Designing a nanobody against a Hymenobacter head-tail connector protein

This site on the Hymenobacter head-tail connector protein poses a mixed chemical problem. Its helices expose hydrophobic side chains alongside amides and charges of both signs. A binder has to cover the oily surface while compensating any polar group that it cuts off from water.

Target sequence: MPLPITLADAKAQCRIPDRDTAEDALLQSYLVVAGAVFEKLSKRSFDATGDEALTAGELAIAGQWLLLMVAHLYDTRQPVITDVRAVSVEVPKTLDFLMDLIRVPSL

Starting nanobody: QVQLVESGGGLVQPGGSLRLSCAASRSISSANPLGWYRQAPGKERESVASHLRDGSTAYADSVKGRFTISRDNAKNTVYLQMNSLKPEDTAVYYCTTVRRSPSDQSWGQGTQVTVSS

Co-folded model of the target and the binder:
């Protein structure tokens, strides 16, 4: 399953006009990183099906988490990351607010 | 910058109700998320409720069905309606908003809710 947000959503969050494509590749790499970090922290997968799948409400919260994480990476100008499994990215504590609401059904 | 002021806390008996308000010094129409968290003495903070700009809401399991978050963009105010209160709901309640990125998050000073017979 693709992420619940698009490149266009990420650009809007970062206040980048749609027609400005100069940083599209960078933002796409941030989306990949943000998705991987979300799955690692939440112990949930966007590819899960059946009873393990994220609900529509959980996807809405996850989507907002992803947008804020991409904005964080963009604000701090994080380097392009080629191996998301080795990513060690500082996640702002303010994102725990949303993560806590997602984790509740898993425990 | 953005100032948030919580109000509406107090002492209430188990089973009672309270409505918390969070007044913002600036427009909250673009804030995403808006929410409430709480912290009891000696415990870690706990996320209570979130209201997204698209109207989606989420609640901690411990409050689901009893608490309702809402927003009034015209009044720059976030509400938390708390019904069927229990002693374990005793905490300081804080509202929070995020506008664009985690560095643009605001927190209030909190309002005390005490549920005791």
């Amino acid at each position: 399953m693709p992420l619940p947000i698009t490149l266009a959503d990420a650009k809007a969050q970062c206040r980048i006009p749609d027609r400005d494509t100069a940083e599209d590749a960078l933002l796409q790499s941030y989306l990949v990183v943000a998705g991987a970090v979300f799955e690692k922290l939440s112990k949930r997968s966007f590819d899960a099906t059946g009873d393990e799948a994220l609900t529509a409400g959980e996807l809405a919260i996850a989507g907002q988490w992803l947008l804020l994480m991409v904005a964080h990476l963009y604000d701090t100008r994080q380097p392009v990351i080629t191996d998301v499994r080795a990513v060690s990215v500082e996640v702002p504590k303010t994102l725990d607010f949303l993560m806590d609401l997602i984790r509740v059904p898993s425990l | 910058q953005v100032q948030l002021v919580e109000s509406g806390g107090g002492l209430v008996q188990p089973g009672g109700s309270l409505r918390l308000s969070c007044a913002a010094s600036r427009s909250i129409s673009s804030a995403n998320p808006l929410g409430w968290y709480r912290q009891a003495p000696g415990k870690e903070r706990e996320s209570v409720a979130s209201h997204l700009r698209d109207g989606s809401t989420a609640y901690a399991d411990s409050v689901k069905g009893r608490f309702t978050i809402s927003r009034d963009n015209a009044k720059n105010t976030v509400y938390l309606q708390m019904n069927s209160l229990k002693p374990e709901d005793t905490a300081v309640y804080y509202c929070t908003t995020v506008r664009r990125s985690p560095s643009d998050q605001s927190w209030g000073q909190g309002t005390q809710v005490t549920v005791s017979s």

All structures and binding outcomes here are predictions from computer-built interfaces, not measurements. Residues are numbered sequentially along each chain, not by an antibody scheme. Every edit is made to the binder, and each step is compared with the incumbent, the best design so far.

1. Q: In the binder's CDR2, Ala58 rests against target Ile61 and Leu101. Does the Ala58Leu variant retain less predicted affinity than the incumbent? A: No, it retains about the same, and the edit is not kept. Leucine preserves both contacts and also reaches target Glu58, but the extra reach brings no clear benefit in this design.

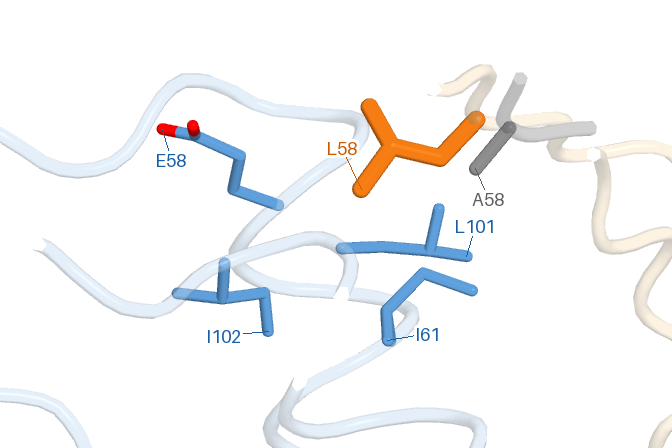
Ala58Leu beside target Glu58, Ile61 and Leu101, with the old side chain gray, the new one orange and target residues blue. These views use one predicted model apiece and draw its polar contacts as dashes; the description keeps to bonds found in a majority of the models.

2. Q: Binder Asn32 hydrogen-bonds to target Gln64, and binder Leu52 lies against target Ala60, Ile61 and Gln64. In CDR3, Arg100 bonds through its backbone to target Gln13 and forms a salt bridge with target Asp75, but sits near the like charge of target Arg15. Could Asn32Tyr/Leu52Phe/Arg100Tyr cost the binder some of its grip? A: Yes, the predicted grip loosens greatly, and the incumbent stays. The variant cannot be placed reliably. The aromatic rings may be too bulky together, but no single edit can be blamed.

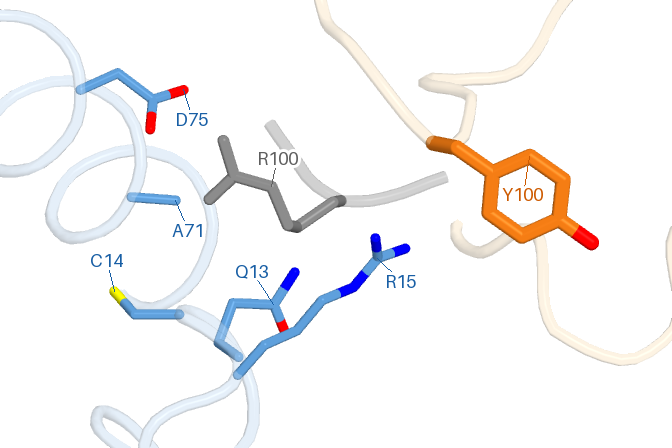
Arg100Tyr, overlaid on the incumbent's pose, near target Gln13, Arg15 and Asp75.

3. Q: Binder Ser50 touches target Phe97, binder Pro102 nestles among target Leu68, His72, Pro92 and Leu95, and binder Gln105 hydrogen-bonds to target Thr94. Would Ser50Tyr/Pro102Met/Gln105Ser help or hurt the interaction? A: It is predicted to hurt badly and is dropped. No dependable pose emerges. Crowding by tyrosine and loss of proline's rigid ring are both plausible causes.

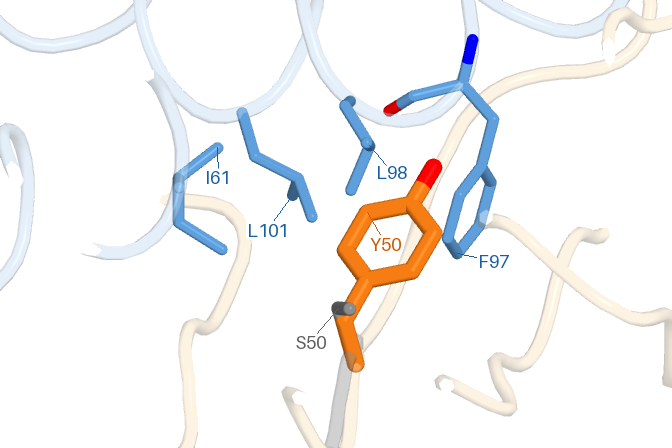
Ser50Tyr, overlaid on the incumbent's pose, with target Ile61, Phe97, Leu98 and Leu101.

4. Q: Ser101 in CDR3 touches target Ala71 and hydrogen-bonds to target Asp75. Is Ser101Arg harmful or helpful to the complex? A: Very harmful, by prediction, so the incumbent stands. Arginine beside an aspartate looks chemically reasonable, and without a trustworthy pose there are no contacts to explain the loss.

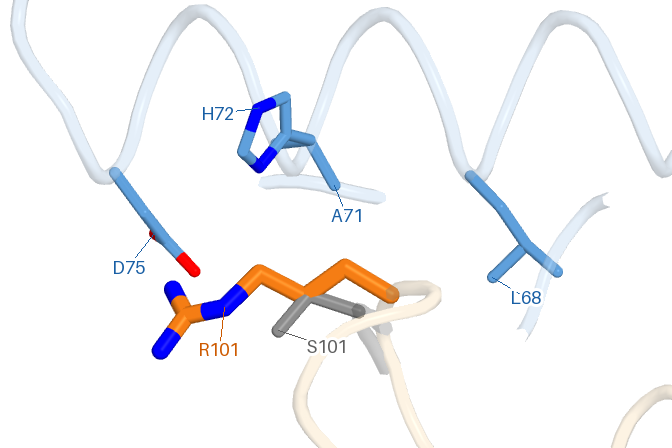
Ser101Arg, superimposed on the incumbent's pose, near target Ala71, His72 and Asp75.

5. Q: Pro33 in CDR1 lies on target Phe97 and Leu98, Ser56 in CDR2 grazes target Ala60, and binder Arg100 meets target Gln13, Arg15 and Asp75. Does Pro33Val/Ser56Gly/Arg100Ser leave binding unchanged? A: No, predicted binding goes down, and the edits are discarded. The new contacts are uncertain. Removing a proline and adding a glycine may loosen the loops, though neither effect is isolated.

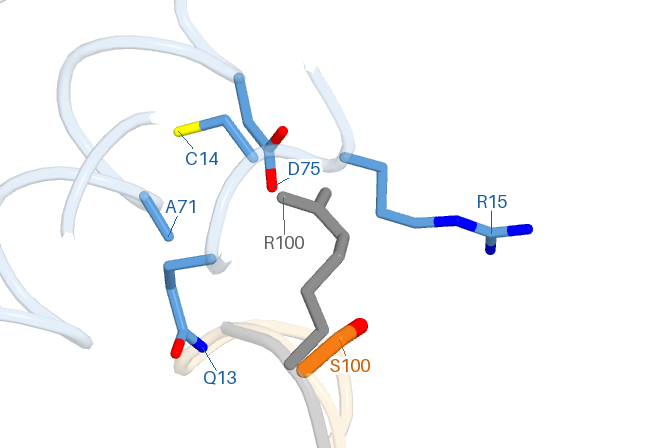
Arg100Ser with target Gln13, Arg15 and Asp75.

6. Q: Binder Pro33 covers target Phe97 and Leu98, binder Gly35 just brushes that phenylalanine, and binder Pro102 fits against target Leu68, His72, Pro92 and Leu95. Does the Pro33Glu/Gly35Phe/Pro102Gln variant retain less predicted affinity than the incumbent? A: Yes, far less, and it is set aside. Its placement is unresolved. Polar groups may suit these largely oily surfaces poorly, and phenylalanine may not fit where glycine does.

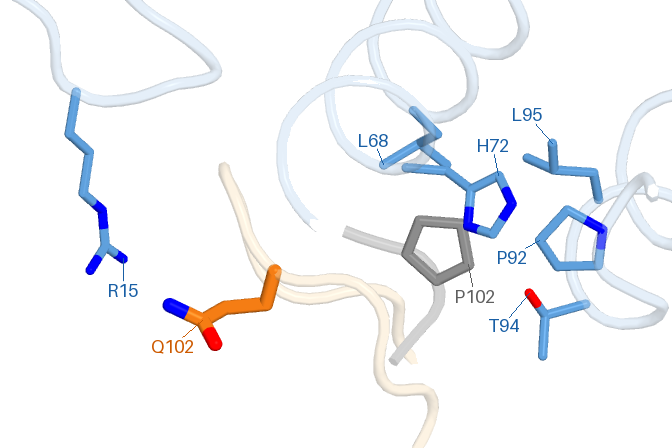
Pro102Gln, laid onto the incumbent's pose, among target Leu68, His72, Pro92 and Leu95.

7. Q: Binder Leu52 contacts target Ala60, Ile61 and Gln64, binder Arg53 has no lasting target partner, and binder Arg99 grazes target Gln13. Could Leu52Phe/Arg53Leu/Arg99Tyr cost the binder some grip? A: No, the predicted grip stays about as before, and the incumbent remains. Phe52 trades target Ala60 for Leu98, while binder Ala58 loses target Leu101. The other edited residues remain peripheral, so small gains and losses may cancel.

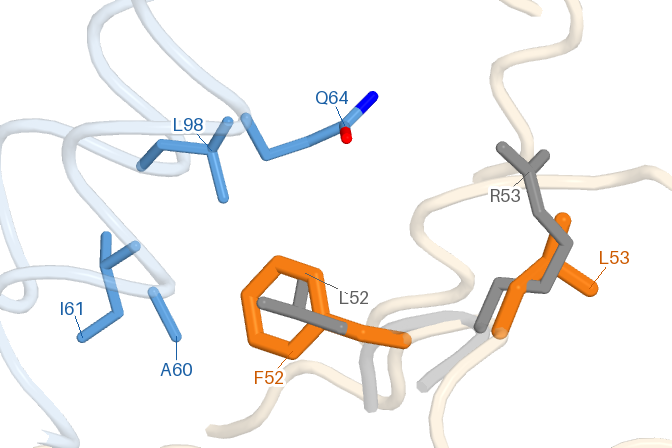
Leu52Phe and Arg53Leu with target Ala60, Ile61, Gln64 and Leu98.

8. Q: Binder Ser56 and Arg99 only skim target Ala60 and Gln13, respectively, while binder Ser101 meets target Ala71 and Asp75. Would Ser56Val/Arg99Tyr/Ser101Arg help or hurt the interaction? A: It is predicted to help, and this variant becomes the incumbent. Val56 settles against target Gly57 and Ala60, Arg101 forms a salt bridge with target Asp75, and Tyr99 still only skims target Gln13. Added packing and charge pairing may both contribute. Yet Ser101Arg alone fares very badly in step 4, so its effect appears to depend on the accompanying edits, in a way the contacts do not explain.

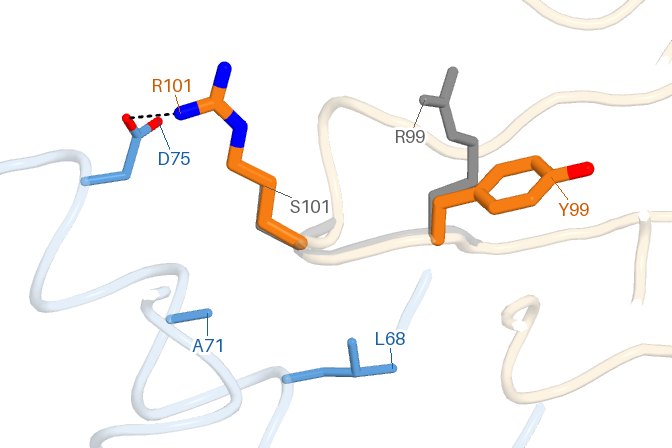
Ser101Arg and Arg99Tyr with target Leu68, Ala71 and Asp75.

9. Q: Binder Tyr59 and Tyr99 lightly touch target Leu101 and Gln13, respectively, and binder Arg101 pairs with target Asp75. Is Tyr59His/Tyr99Arg/Arg101Asn harmful or helpful to the complex? A: Harmful in the prediction, so it is not kept. His59 and Arg99 stay marginal, while Asn101 touches target Ala71 and hydrogen-bonds to target Asp75. Exchanging a salt bridge for a neutral partner is a likely cause, although it is not tested alone.

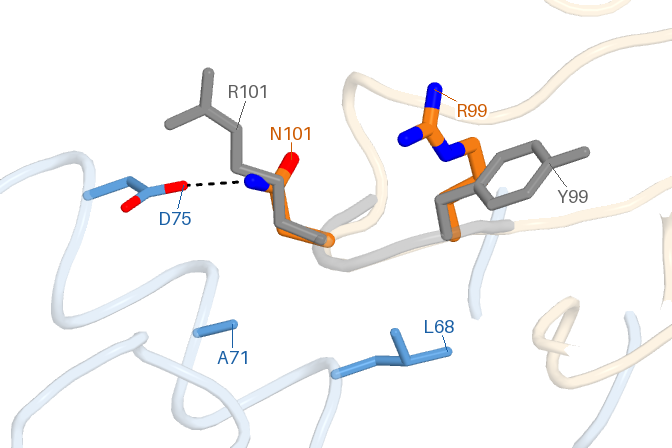
Arg101Asn and Tyr99Arg with target Leu68, Ala71 and Asp75.

10. Q: Binder Leu52 sits on target Ala60, Ile61 and Gln64, and binder Val98 on target Leu68. Binder Arg100 still meets target Gln13 and Arg15, though no longer Asp75. Does Leu52Thr/Val98Thr/Arg100Ile leave binding unchanged? A: No, predicted binding falls sharply, and the incumbent holds. No reliable pose is found. The threonines may weaken the packing by placing hydroxyl groups against hydrocarbon.

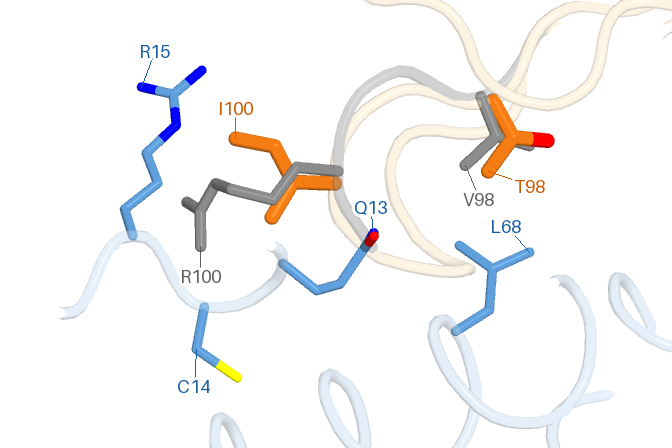
Arg100Ile and Val98Thr near target Gln13, Arg15 and Leu68.

11. Q: Binder Leu52 occupies the surface formed by target Ala60, Ile61 and Gln64. Does the Leu52Trp variant retain less predicted affinity than the incumbent? A: Yes, much less, so leucine stays. The new contacts cannot be read with confidence. Since phenylalanine is tolerated in step 7, the larger indole ring may exceed the available room.

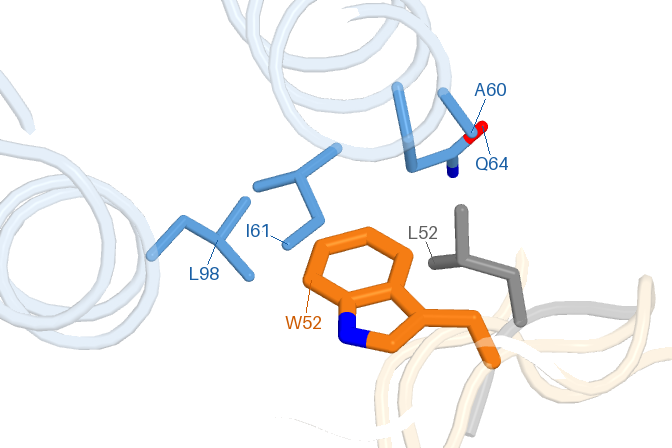
Leu52Trp beside target Ala60, Ile61, Gln64 and Leu98.

12. Q: Binder Arg100 bonds through its backbone to target Gln13 and lies against the positive target Arg15. Could Arg100Asn cost the binder some grip? A: No, the modelled grip is much the same, and the edit is not adopted. Asn100 keeps the backbone bond and adds hydrogen bonds to target Arg15 and the backbone of target Gln13, which binder Arg101 now also reaches. These bonds may do little more than replace bonds to water.

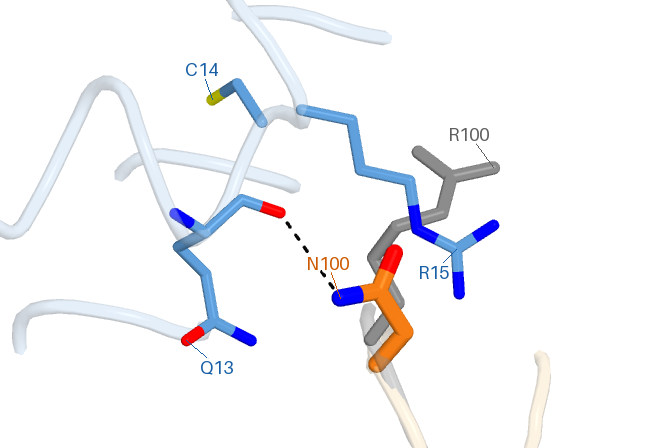
Arg100Asn with target Gln13, Cys14 and Arg15.

13. Q: Ser50 in CDR2 holds a small polar side chain against target Phe97. Would Ser50Val help or hurt the interaction? A: It helps the computed interaction and joins the incumbent. Val50 touches both target Phe97 and Leu101, although binder Ala58 loses its packing against the latter. This lone edit earns the credit, probably because a compact hydrocarbon suits the oily patch better than a hydroxyl does.

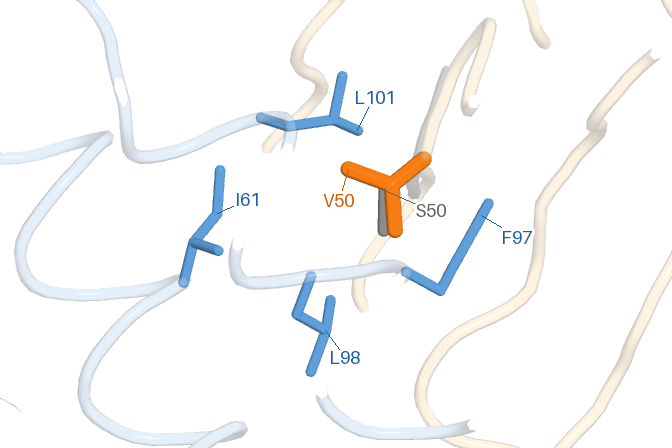
Ser50Val among target Ile61, Phe97, Leu98 and Leu101.

14. Q: Binder Leu34 brushes target Phe97, binder Ala58 now scarcely reaches target Ile61 and Leu101, and binder Arg100 remains beside target Gln13 and Arg15. Is Leu34Val/Ala58Leu/Arg100Glu harmful or helpful to the complex? A: Helpful, by prediction, and all three edits are carried forward. Glu100 keeps the backbone bond to target Gln13 and forms a salt bridge with target Arg15. Leu58 lies against target Glu58, Ile61 and Leu101, while Val34 stays marginal. Binder Val50 gains target Leu98, and binder Arg101 gains target Ala71 and a bond to the target's Gln13 backbone. Turning repulsion into attraction is an appealing explanation, given that Ala58Leu is neutral in step 1. However, the surroundings have changed, so the credit cannot be assigned.

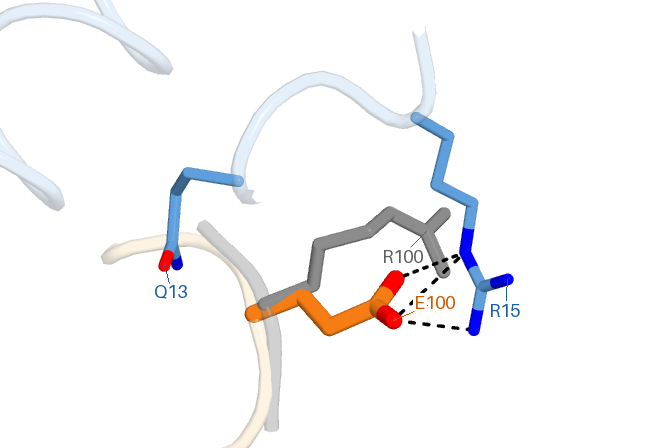
Arg100Glu beside target Gln13 and Arg15.

15. Q: Binder Val50 now contacts target Ile61, Phe97, Leu98 and Leu101. Binder Leu58 meets target Glu58, Ile61 and Leu101, and binder Thr96 leans on target Phe97. Does Val50Leu/Leu58Ile/Thr96Ser leave binding unchanged? A: No, expected binding goes down, and the incumbent stays. Binder Leu50, Ser96 and Ser47 all lose packing against target Phe97, and Ile58 loses target Glu58. Uncovering the phenylalanine probably outweighs the new contacts from binder Pro102 and Gln105 to target Thr94.

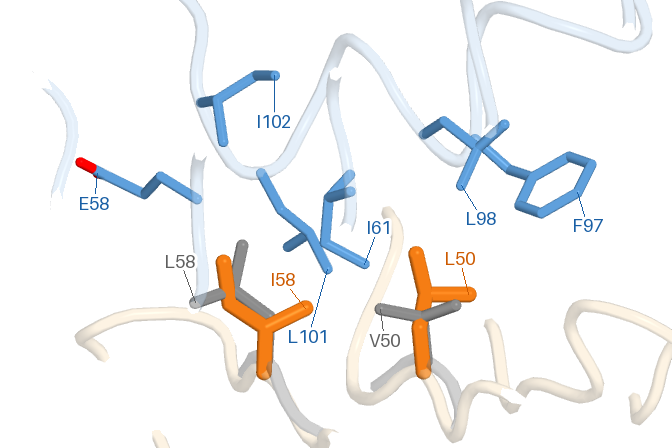
Val50Leu and Leu58Ile with target Glu58, Ile61, Phe97 and Leu101.

16. Q: Binder Val50 sits amid target Ile61, Phe97, Leu98 and Leu101. Does Val50Leu alone leave less predicted affinity than the incumbent has? A: Yes, it leaves less, and valine is retained. Leucine touches the same residues, so the contacts do not explain the decline. Its longer, more flexible side chain may fit less comfortably.

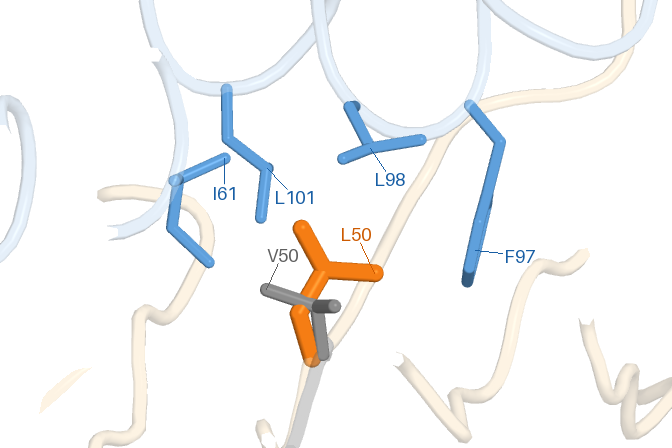
Val50Leu among target Ile61, Phe97, Leu98 and Leu101.

17. Q: Binder Asn32 rests on and hydrogen-bonds to target Gln64, while binder Val50 and Leu58 together cover target Glu58, Ile61, Phe97, Leu98 and Leu101. Could Asn32Ser/Val50Ala/Leu58Asn cost the binder some grip? A: Yes, the predicted grip loosens, and the edits are dropped. Ser32 keeps the hydrogen bonds but loses the packing, Ala50 reaches only target Phe97, and Asn58 loses target Glu58. Thinner hydrophobic coverage is the likely shared cost.

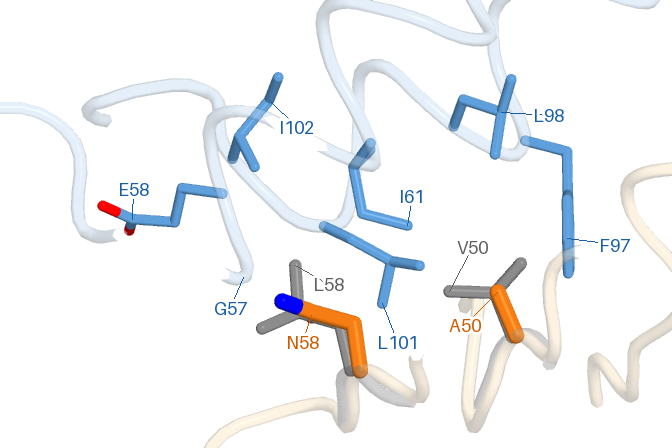
Val50Ala and Leu58Asn with target Glu58, Ile61, Phe97, Leu98 and Leu101.

The best design overall comes from step 14 and carries Leu34Val/Ser50Val/Ser56Val/Ala58Leu/Arg99Tyr/Arg100Glu/Ser101Arg. It is predicted to bind far better than the starting nanobody, and its interface is modelled with confidence.

Final nanobody: QVQLVESGGGLVQPGGSLRLSCAASRSISSANPVGWYRQAPGKERESVAVHLRDGVTLYADSVKGRFTISRDNAKNTVYLQMNSLKPEDTAVYYCTTVYERPSDQSWGQGTQVTVSS

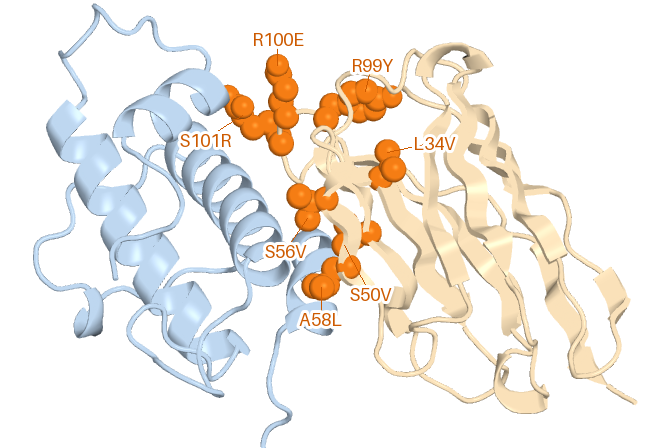
The whole final complex, with the target pale blue, the binder pale orange and side chains that differ from the start as orange spheres.

The predictions favor close hydrophobic coverage of target Ile61, Phe97, Leu98 and Leu101. The clearest preference is for valine at binder position 50, where it outperforms serine and leucine. Binder Pro33, Tyr37, Ser47 and Thr96 surround target Phe97, while binder Leu52, Val56 and Leu58 extend the packing along the neighboring helix. Binder Asn32 supplies hydrogen bonds to target Gln64.

In CDR3, the favored design places Val98 and Pro102 against target Leu68 and matches charges, with Glu100 facing target Arg15 and Arg101 facing target Asp75. Both charge edits succeed only as parts of combinations. The predictions argue against tryptophan at binder position 52, against uncovering target Phe97, and, less directly, against replacing the contacting prolines or putting polar side chains on the oily surface.